Editing a nanobody against a CHRD domain-containing protein

The starting design was a 118-residue nanobody (VHH) set against a CHRD domain-containing protein from a Chitinophagaceae bacterium. All structures and binding outcomes here were computed, and none was measured. Residues are numbered sequentially along each chain, without an antibody numbering scheme.

Target: MSSRLFTPFNIFKSGVIRVLAFASISLSMATGCSKDDQLTLRNEEFPITAVAGSGVSGTVFIAENLDSTFTITVKLNSTVKDTVHIMNIYNSGQSGNADISVKLVDIIGTGSAAIGETKNITQIIQNTGNYESVNYDEVLRNSKTLKVFYSKNQPDSLIAMATVGR

Starting design: QVQLQESGGGLVQAGGSLRLSCAASGTTVSRLNVGWYRQAPGKERELVAGILTGNITHYADSVKSRFTISRDNAKNTVYLQMNSLKPEDTAVYYCAASDISDLGKIYWGQGTQVTVSS

Backbone model:
């Protein structure tokens, strides 16, 4: 009897690796010599706050990858159906600054929760327009603003934002 | 700095209509994202309708097609027209706004009671 429970298994966590949904949820976390024994990679999360009237909020996760790149994952608790939400992280914390540091993958709005994952980032765009190679620590060194917009067709309408970084 | 004053609440019979007003001061309403929220006793405050810059509107599923949000720049006011009211719409209704120049701040009105009798 009990063995069956183990089969369905503790999905969750193994956590660290949560780095991903770990699509491949393996495998019990066994101890040590268990698989991936080096794999508590760093991550941080920041709240995404709805603009008044939008109803769109969520969380952004920044996770270190094994190869010194990093991944930014945005989870929105709700989305606007039949839209494509564009998202960017900006070099400046001020509103209205068009100074994009990281272009994030778009989220297709379904009316429900949705996730967008921008994987294996190696560079950001500086204020000068030039690309700069950065790692996990460097991307977090200064606080930046993430903005979520209503749609590609109306990219000036902000629906949510986050302060990201230390 | 931005101030919001709601009005138009009251007691109404099921099937009736009310129009709520959110008068803004301290800035022009065209610069604001505005939401109408409601809170029934013992429940969390929920977004009912929003009008964002660019006149993009959003409605909760529970009020879609019955409620209409609109902006009148000349009167510096946002309206919520509520038709076909149901007892379930009974709540305190709050106007909230954020200015595009100060996106992290949300300004709240004091609220206006809407009571729908069966």
């Amino acid at each position: 009897m009990s063995s069956r429970l183990f089969t369905p298994f503790n999905i969750f966590k193994s956590g660290v690796i949560r780095v991903l949904a770990f699509a491949s949820i393996s495998l019990s976390m066994a101890t040590g010599c268990s698989k991936d024994d080096q794999l508590t990679l760093r991550n941080e999360e920041f709240p995404i706050t709805a603009v008044a009237g939008s109803g769109v909020s969520g969380t952004v996760f920044i996770a270190e990858n094994l190869d010194s790149t990093f991944t930014i994952t945005v989870k929105l608790n709700s989305t606007v159906k039949d839209t494509v939400h564009i998202m960017n992280i900006y070099n400046s914390g001020q509103s209205g600054n068009a100074d994009i540091s990281v272009k994030l993958v778009d989220i297709i709005g379904t009316g429900s929760a949705a996730i967008g994952e921008t994987k294996n980032i190696t560079q950001i765009i500086q204020n000068t327009g030039n690309y700069e190679s950065v790692n996990y620590d460097e991307v977090l060194r200064n606080s930046k603003t993430l903005k979520v917009f209503y749609s590609k067709n109306q990219p000036d309408s902000l629906i949510a934002m986050a302060t990201v970084g230390r | 700095q931005v101030q919001l004053q709601e009005s138009g609440g009251g007691l109404v019979q099921a099937g009736g209509s009310l129009r709520l007003s959110c008068a803004a001061s301290g800035t022009t309403v065209s610069r604001l994202n505005v939401g109408w929220y409601r809170q029934a006793p013992g429940k969390e405050r929920e977004l009912v309708a929003g009008i964002l810059t660019g006149n993009i509107t959003h409605y909760a599923d529970s009020v879609k097609s019955r409620f209409t949000i609109s902006r009148d720049n000349a009167k510096n006011t946002v309206y919520l027209q509520m038709n076909s009211l149901k007892p379930e719409d009974t709540a305190v209704y709050y106007c909230a706004a954020s200015d595009i120049s100060d996106l992290g701040k949300i300004y709240w009105g004091q609220g206006t009671q809407v009571t729908v009798s069966s």

The nanobody sat mainly on the target loop running from V51 to G55. In CDR1, N33 lay against target V51. Framework Y37 hydrogen-bonded to the backbone of target G53, while framework L47 and CDR2 L52 covered target G53 and S54. Further along CDR2, T53 made a backbone hydrogen bond to target S157, and I56 rested on target Y150 and Q154. From CDR3, L103 reached target M161. Each mutant was built on the incumbent, the best design up to that point, and compared with it.

Mutant 1. I56V+I106A shortened two isoleucines. I56 in CDR2 had rested on target Y150 and Q154, and I106 in CDR3 had only grazed target A50 and A52. Judged against the incumbent, the mutant's predicted hold on the target was looser. V56 kept both partners and added target S157, but A106 made no steady contact, and binder L52 lost target S54. Less nonpolar bulk may have weakened the fit, though neither edit was tested alone. The starting design remained the incumbent.

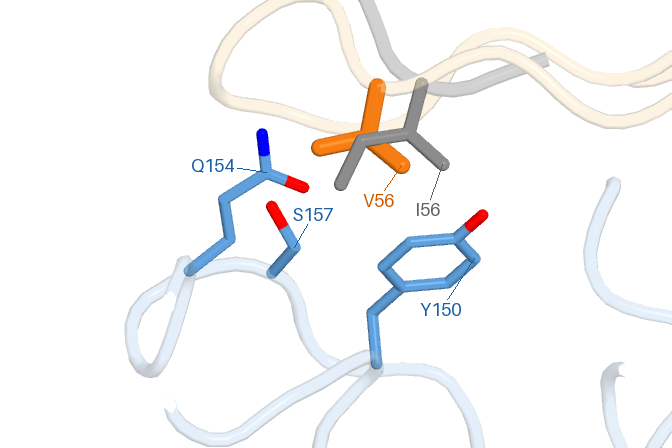
I56V near target Y150, Q154 and S157, with the old side chain gray, the new one orange and target residues blue. In every panel, a dashed line is a polar contact in that particular model; the text goes by what most predictions agree on, which may be fewer bonds.

Mutant 2. L103P+I106F changed two CDR3 positions, where L103 had touched target M161 and I106 had brushed target A50 and A52. Introduced into this binder, the pair was a predicted improvement for binding. P103 contacted target L158 as well as M161, F106 settled on target V51 and A52, and binder N33 picked up target A52. Proline restricts a loop's backbone, and both new side chains met nonpolar partners, so a better-seated CDR3 was a plausible reason. The credit could not be divided, and both edits were carried forward.

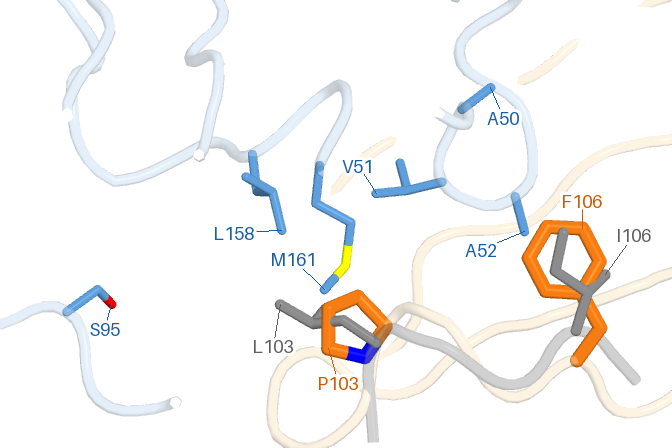
L103P+I106F with target A50, V51, A52, L158 and M161.

Mutant 3. I56T+S98Y altered the CDR2 isoleucine on target Y150 and Q154, along with the CDR3 serine that hydrogen-bonded to the backbone of target A52. What this did to predicted binding was reduce it sharply. No reliable pose emerged, so there were no new contacts to read. Tyrosine may have been too large for the serine's place beside the target backbone, and threonine made position 56 more polar. Neither edit was kept.

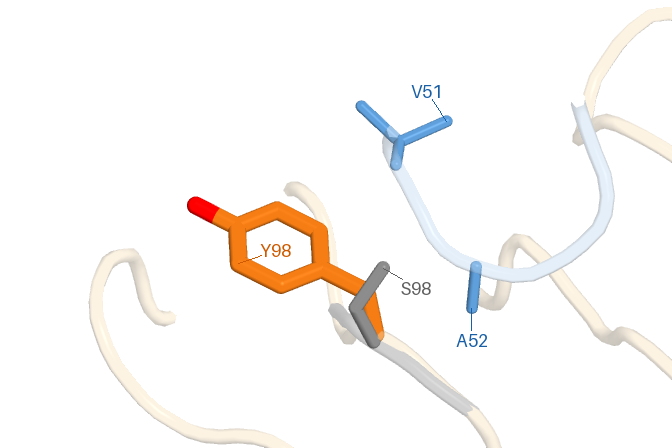
S98Y laid onto the incumbent's pose, beside target V51 and A52.

Mutant 4. V34T+G50N put polar side chains at two positions in light contact with the target. V34 in CDR1 had skimmed target A52 and G53, and G50 in CDR2 had skimmed target G53. The computed outcome for engagement of the target was a large loss, and the nanobody could not be placed with confidence. Asparagine may have taken up room that the target loop needed, although an effect of T34 on the nanobody's fold was also possible. The incumbent stood.

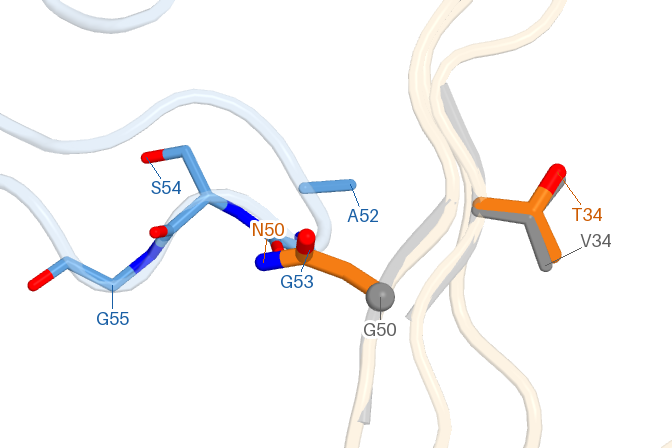
V34T+G50N superimposed on the incumbent's pose, with target A52, G53, S54 and G55.

Mutant 5. T53S removed a methyl group from the CDR2 residue that made a backbone hydrogen bond to target S157. The edit left the modelled complex about as stable as before. S53 made the same bond, as would be expected of an interaction that relied on the main chain, and the methyl apparently added little. The incumbent kept its threonine.

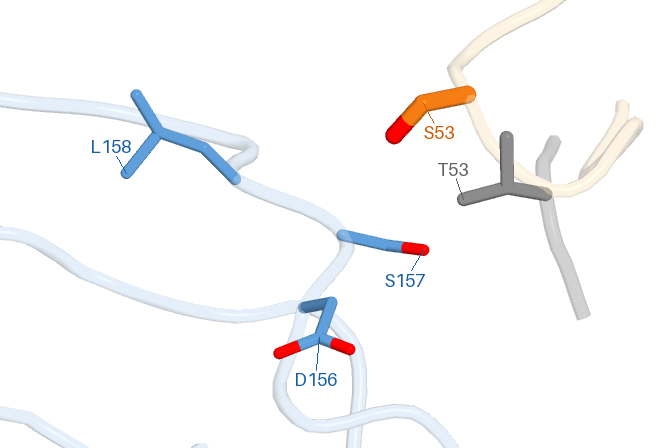
T53S beside target D156, S157 and L158.

Mutant 6. G35W+S98A replaced a CDR1 glycine that lightly touched target A52 and G53, and the CDR3 serine bonded to the backbone of target A52. Set against the incumbent, the mutant's predicted grip was far looser, with no dependable pose. Tryptophan probably filled space occupied by the target loop, while alanine lacked the serine's hydroxyl. Either could have done the damage, and both were dropped.

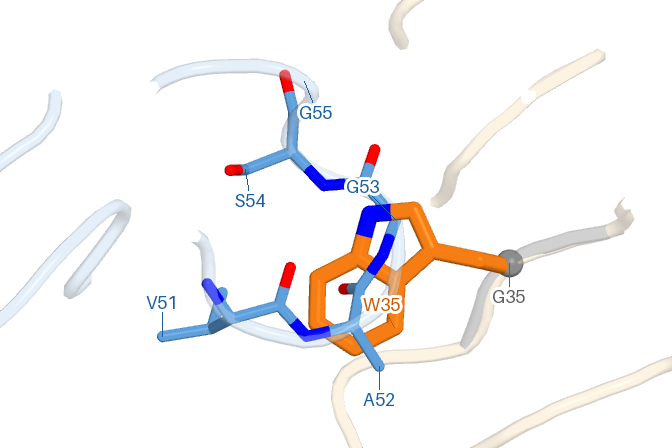
G35W laid onto the incumbent's pose, with target residues V51 through G55.

Mutant 7. I56P+S98R returned to the CDR2 contact with target Y150 and Q154 and the CDR3 hydrogen bond to target A52. In this binder, the pair was a severe setback for predicted binding and gave no credible complex. Proline could have distorted CDR2, and arginine brought length and charge next to a largely nonpolar stretch of the target. Tyrosine, alanine and arginine at 98 had all appeared in failing mutants, which suggested a need for a small hydroxyl side chain, but each had come with a second edit. The incumbent was unchanged.

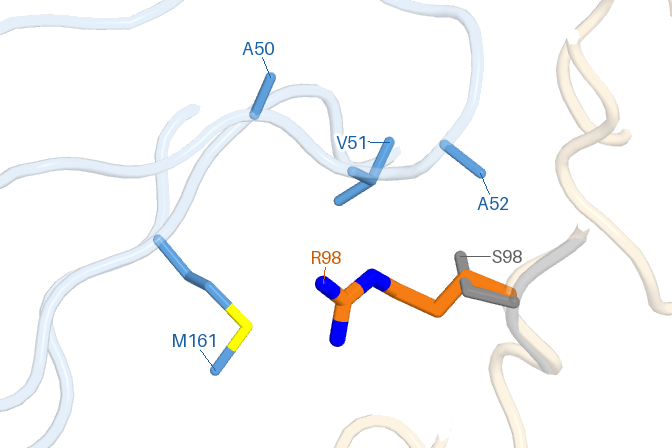
S98R overlaid on the incumbent's pose, near target A50, V51, A52 and M161.

Mutant 8. G50L, on its own, gave a branched nonpolar side chain to the CDR2 glycine that just reached target G53. Its effect on computed binding was a steep reduction, and the pose became uncertain. This time the loss belonged to position 50 alone. Since polar asparagine had also featured in a failure there, lack of room seemed a likelier cause than polarity. The glycine was retained.

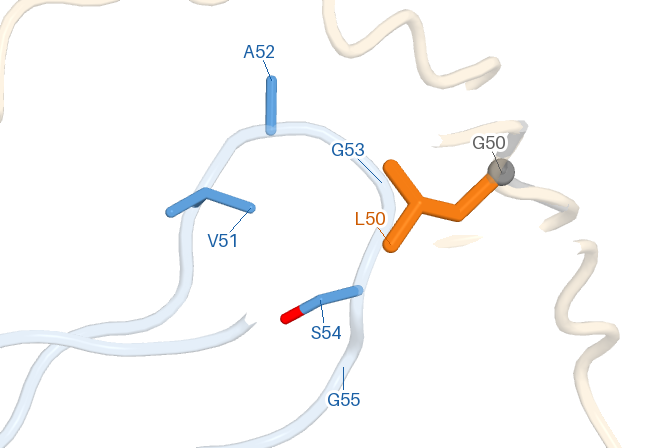
G50L placed in the incumbent's pose, with target residues V51 through G55.

Mutant 9. A96M+F106Y enlarged two CDR3 residues. A96 had made slight contact with target A52, and F106 had lain on target V51 and A52. The predicted outcome for engagement was essentially no change. M96 packed against target A52, and Y106 traded the ring's packing for a hydrogen bond to the backbone of target A50. Meanwhile, the bonds from binder T53 to target S157 and from binder S98 to target A52 disappeared. Gains and losses seemed to cancel, and the pair was not adopted.

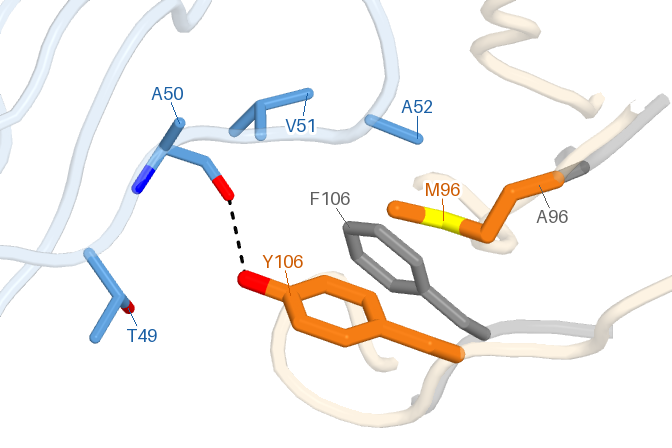
A96M+F106Y with target T49, A50, V51 and A52.

Mutant 10. G50P+A97S changed the CDR2 glycine beside target G53 and a CDR3 alanine that grazed target A52. The pair strongly destabilized the modelled complex, leaving no trustworthy pose. Proline both adds bulk and constrains the backbone, so the result fitted the apparent need for glycine at binder position 50. The part played by S97 stayed unknown, and neither edit went forward.

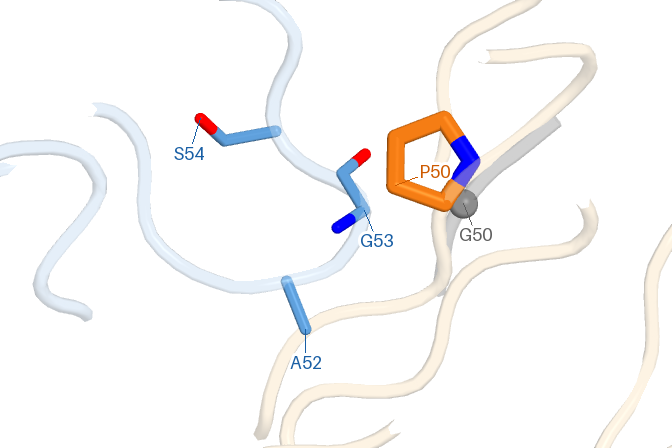
G50P laid onto the incumbent's pose, beside target A52, G53 and S54.

Mutant 11. F106L exchanged the CDR3 ring lying on target V51 and A52 for an aliphatic side chain. Compared with the incumbent, the mutant's predicted hold was neither firmer nor looser. L106 only brushed target A50 and A52, much as the original isoleucine had. The ring's packing therefore seemed dispensable, which hinted that P103 had mattered in mutant 2. F106 stayed in the incumbent.

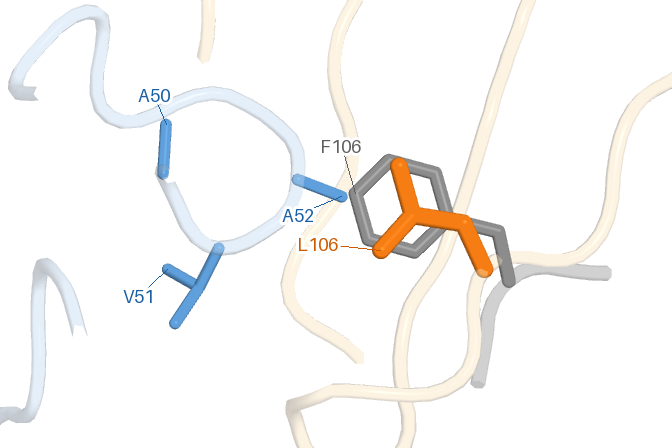
F106L near target A50, V51 and A52.

Mutant 12. T28S+L52F combined an edit at a CDR1 position that had no steady target contact with one at the CDR2 leucine covering target G53 and S54. Together they were a major setback for predicted binding. S28 remained out of contact. F52 kept both partners and reached target Y150, but the pose shifted and binder N33 lost target V51 and A52. The larger ring probably pushed the nanobody off its seat, gaining one contact at the expense of others. Both edits were discarded.

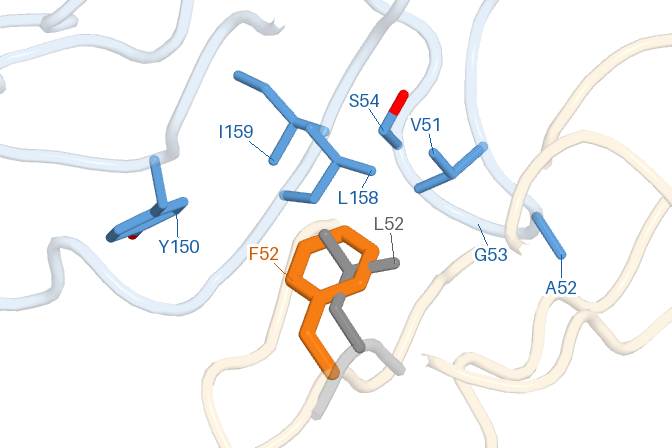
L52F with target V51, A52, G53, S54, Y150, L158 and I159.

Mutant 13. G35F placed an aromatic ring at the CDR1 glycine that skimmed target A52 and G53. Relative to the incumbent, it greatly reduced predicted binding, and no convincing pose was found. As a single edit, it showed that a ring at 35 was enough to upset the model, in line with the tryptophan of mutant 6. The glycine's faint contact probably marked space that the target loop already filled. G35 was kept.

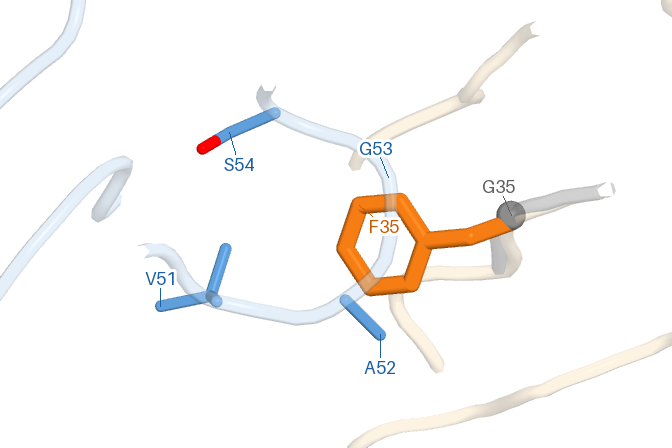
G35F superimposed on the incumbent's pose, with target V51, A52, G53 and S54.

Mutant 14. L52W+P103V replaced the CDR2 leucine on target G53 and S54 and the CDR3 proline on target L158 and M161. The computed outcome for engagement was a heavy loss, with the nanobody's placement unresolved. Tryptophan may have worsened the crowding inferred for phenylalanine at 52, though removing the proline could also have loosened CDR3. The incumbent was retained.

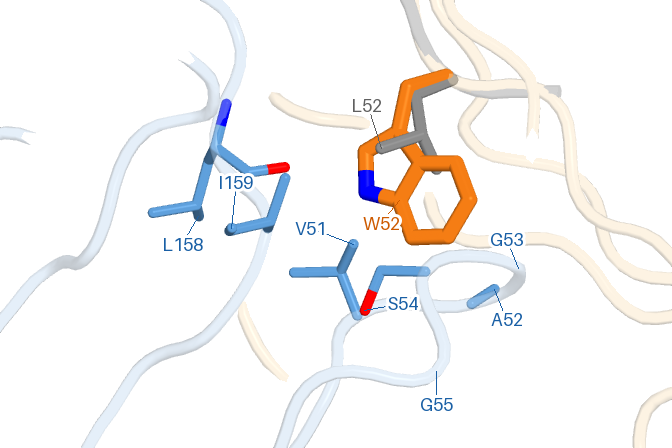
L52W overlaid on the incumbent's pose, with target V51 through G55, L158 and I159.

Mutant 15. G104L added a side chain to a CDR3 glycine that had only just reached target M161. The edit stabilized the predicted complex. L104 packed against target T49, V51 and M161, a patch of methyl groups and a flexible thioether well suited to leucine. Unlike binder glycines 35 and 50, this one apparently faced unfilled surface with room for a side chain. The mutant became the incumbent.

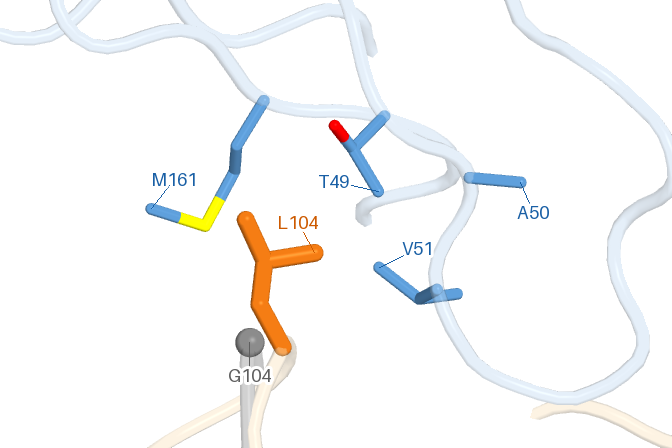
G104L with target T49, A50, V51 and M161.

Mutant 16. N33Y+H58L changed the CDR1 asparagine lying on target V51 and A52 and the CDR2 histidine lying on target S54. Judged against the incumbent, the mutant's predicted hold was firmer. Y33 kept both contacts, extended to target L158 and hydrogen-bonded to that residue's backbone. L58 retained target S54 and added V80, while binder T53 gained another hydrogen bond to target S157. Tyrosine seemed to bridge two target loops, and leucine to have found a nonpolar partner. Their shares were not separated, and both were carried forward.

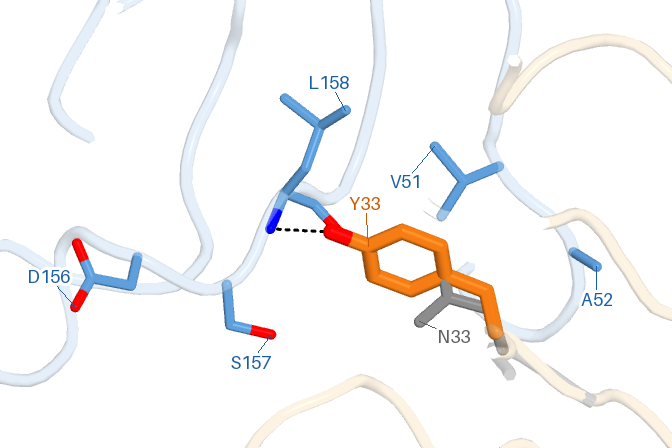
N33Y with target V51, A52, D156, S157 and L158.

Mutant 17. Y33L+G50Y replaced the CDR1 tyrosine, which touched target V51, A52 and L158 and bonded to the L158 backbone, and the CDR2 glycine next to target G53. The pair was a large setback for predicted binding and yielded no reliable pose. Leucine could not supply the tyrosine's hydroxyl, but every earlier mutant with a side chain at 50 had also failed, so G50Y might have been sufficient. The incumbent stood.

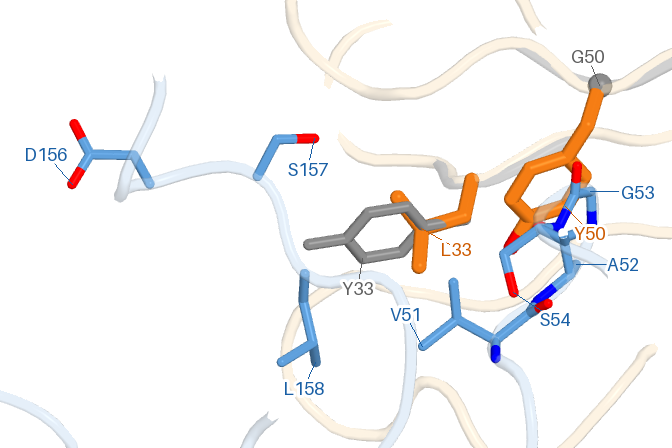
Y33L+G50Y laid onto the incumbent's pose, with target V51 through S54 and D156 through L158.

The best design overall was mutant 16, which carried N33Y+H58L+L103P+G104L+I106F. It had a confidently modelled interface and was predicted to bind far better than the starting design.

Final design: QVQLQESGGGLVQAGGSLRLSCAASGTTVSRLYVGWYRQAPGKERELVAGILTGNITLYADSVKSRFTISRDNAKNTVYLQMNSLKPEDTAVYYCAASDISDPLKFYWGQGTQVTVSS

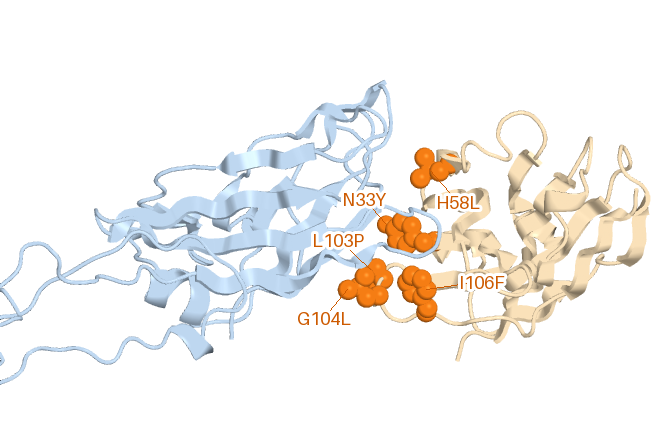
The whole final complex, with the target pale blue, the binder pale orange and side chains that differ from the start as orange spheres.

The predictions favored a binder that left room for the target's A52 to S54 loop segment and met its backbone with hydrogen bonds. Binder Y37 bonded to target G53 and S98 to target A52, while L47 and L52 covered target G53 and S54. Y37 and L47 were never varied, so their importance was inferred from contacts alone.

Around that center, the predictions favored nonpolar coverage. Binder P103 lay on target V51, L158 and M161, L104 on T49 and M161, L58 on S54 and V80, and I56 on Y150 and Q154. Of the gains, only leucine at 104 was isolated. Tyrosine suited position 33, apparently by combining packing with a bond to the backbone of target L158. Position 106 accepted phenylalanine or leucine, and position 53, facing target S157, accepted threonine or serine.

What the predictions disfavored most clearly was bulk against the central loop: replacing binder G50, or putting a ring at G35. On the evidence of paired edits only, aromatic residues at binder position 52 and replacements of S98 or I56 were also best avoided.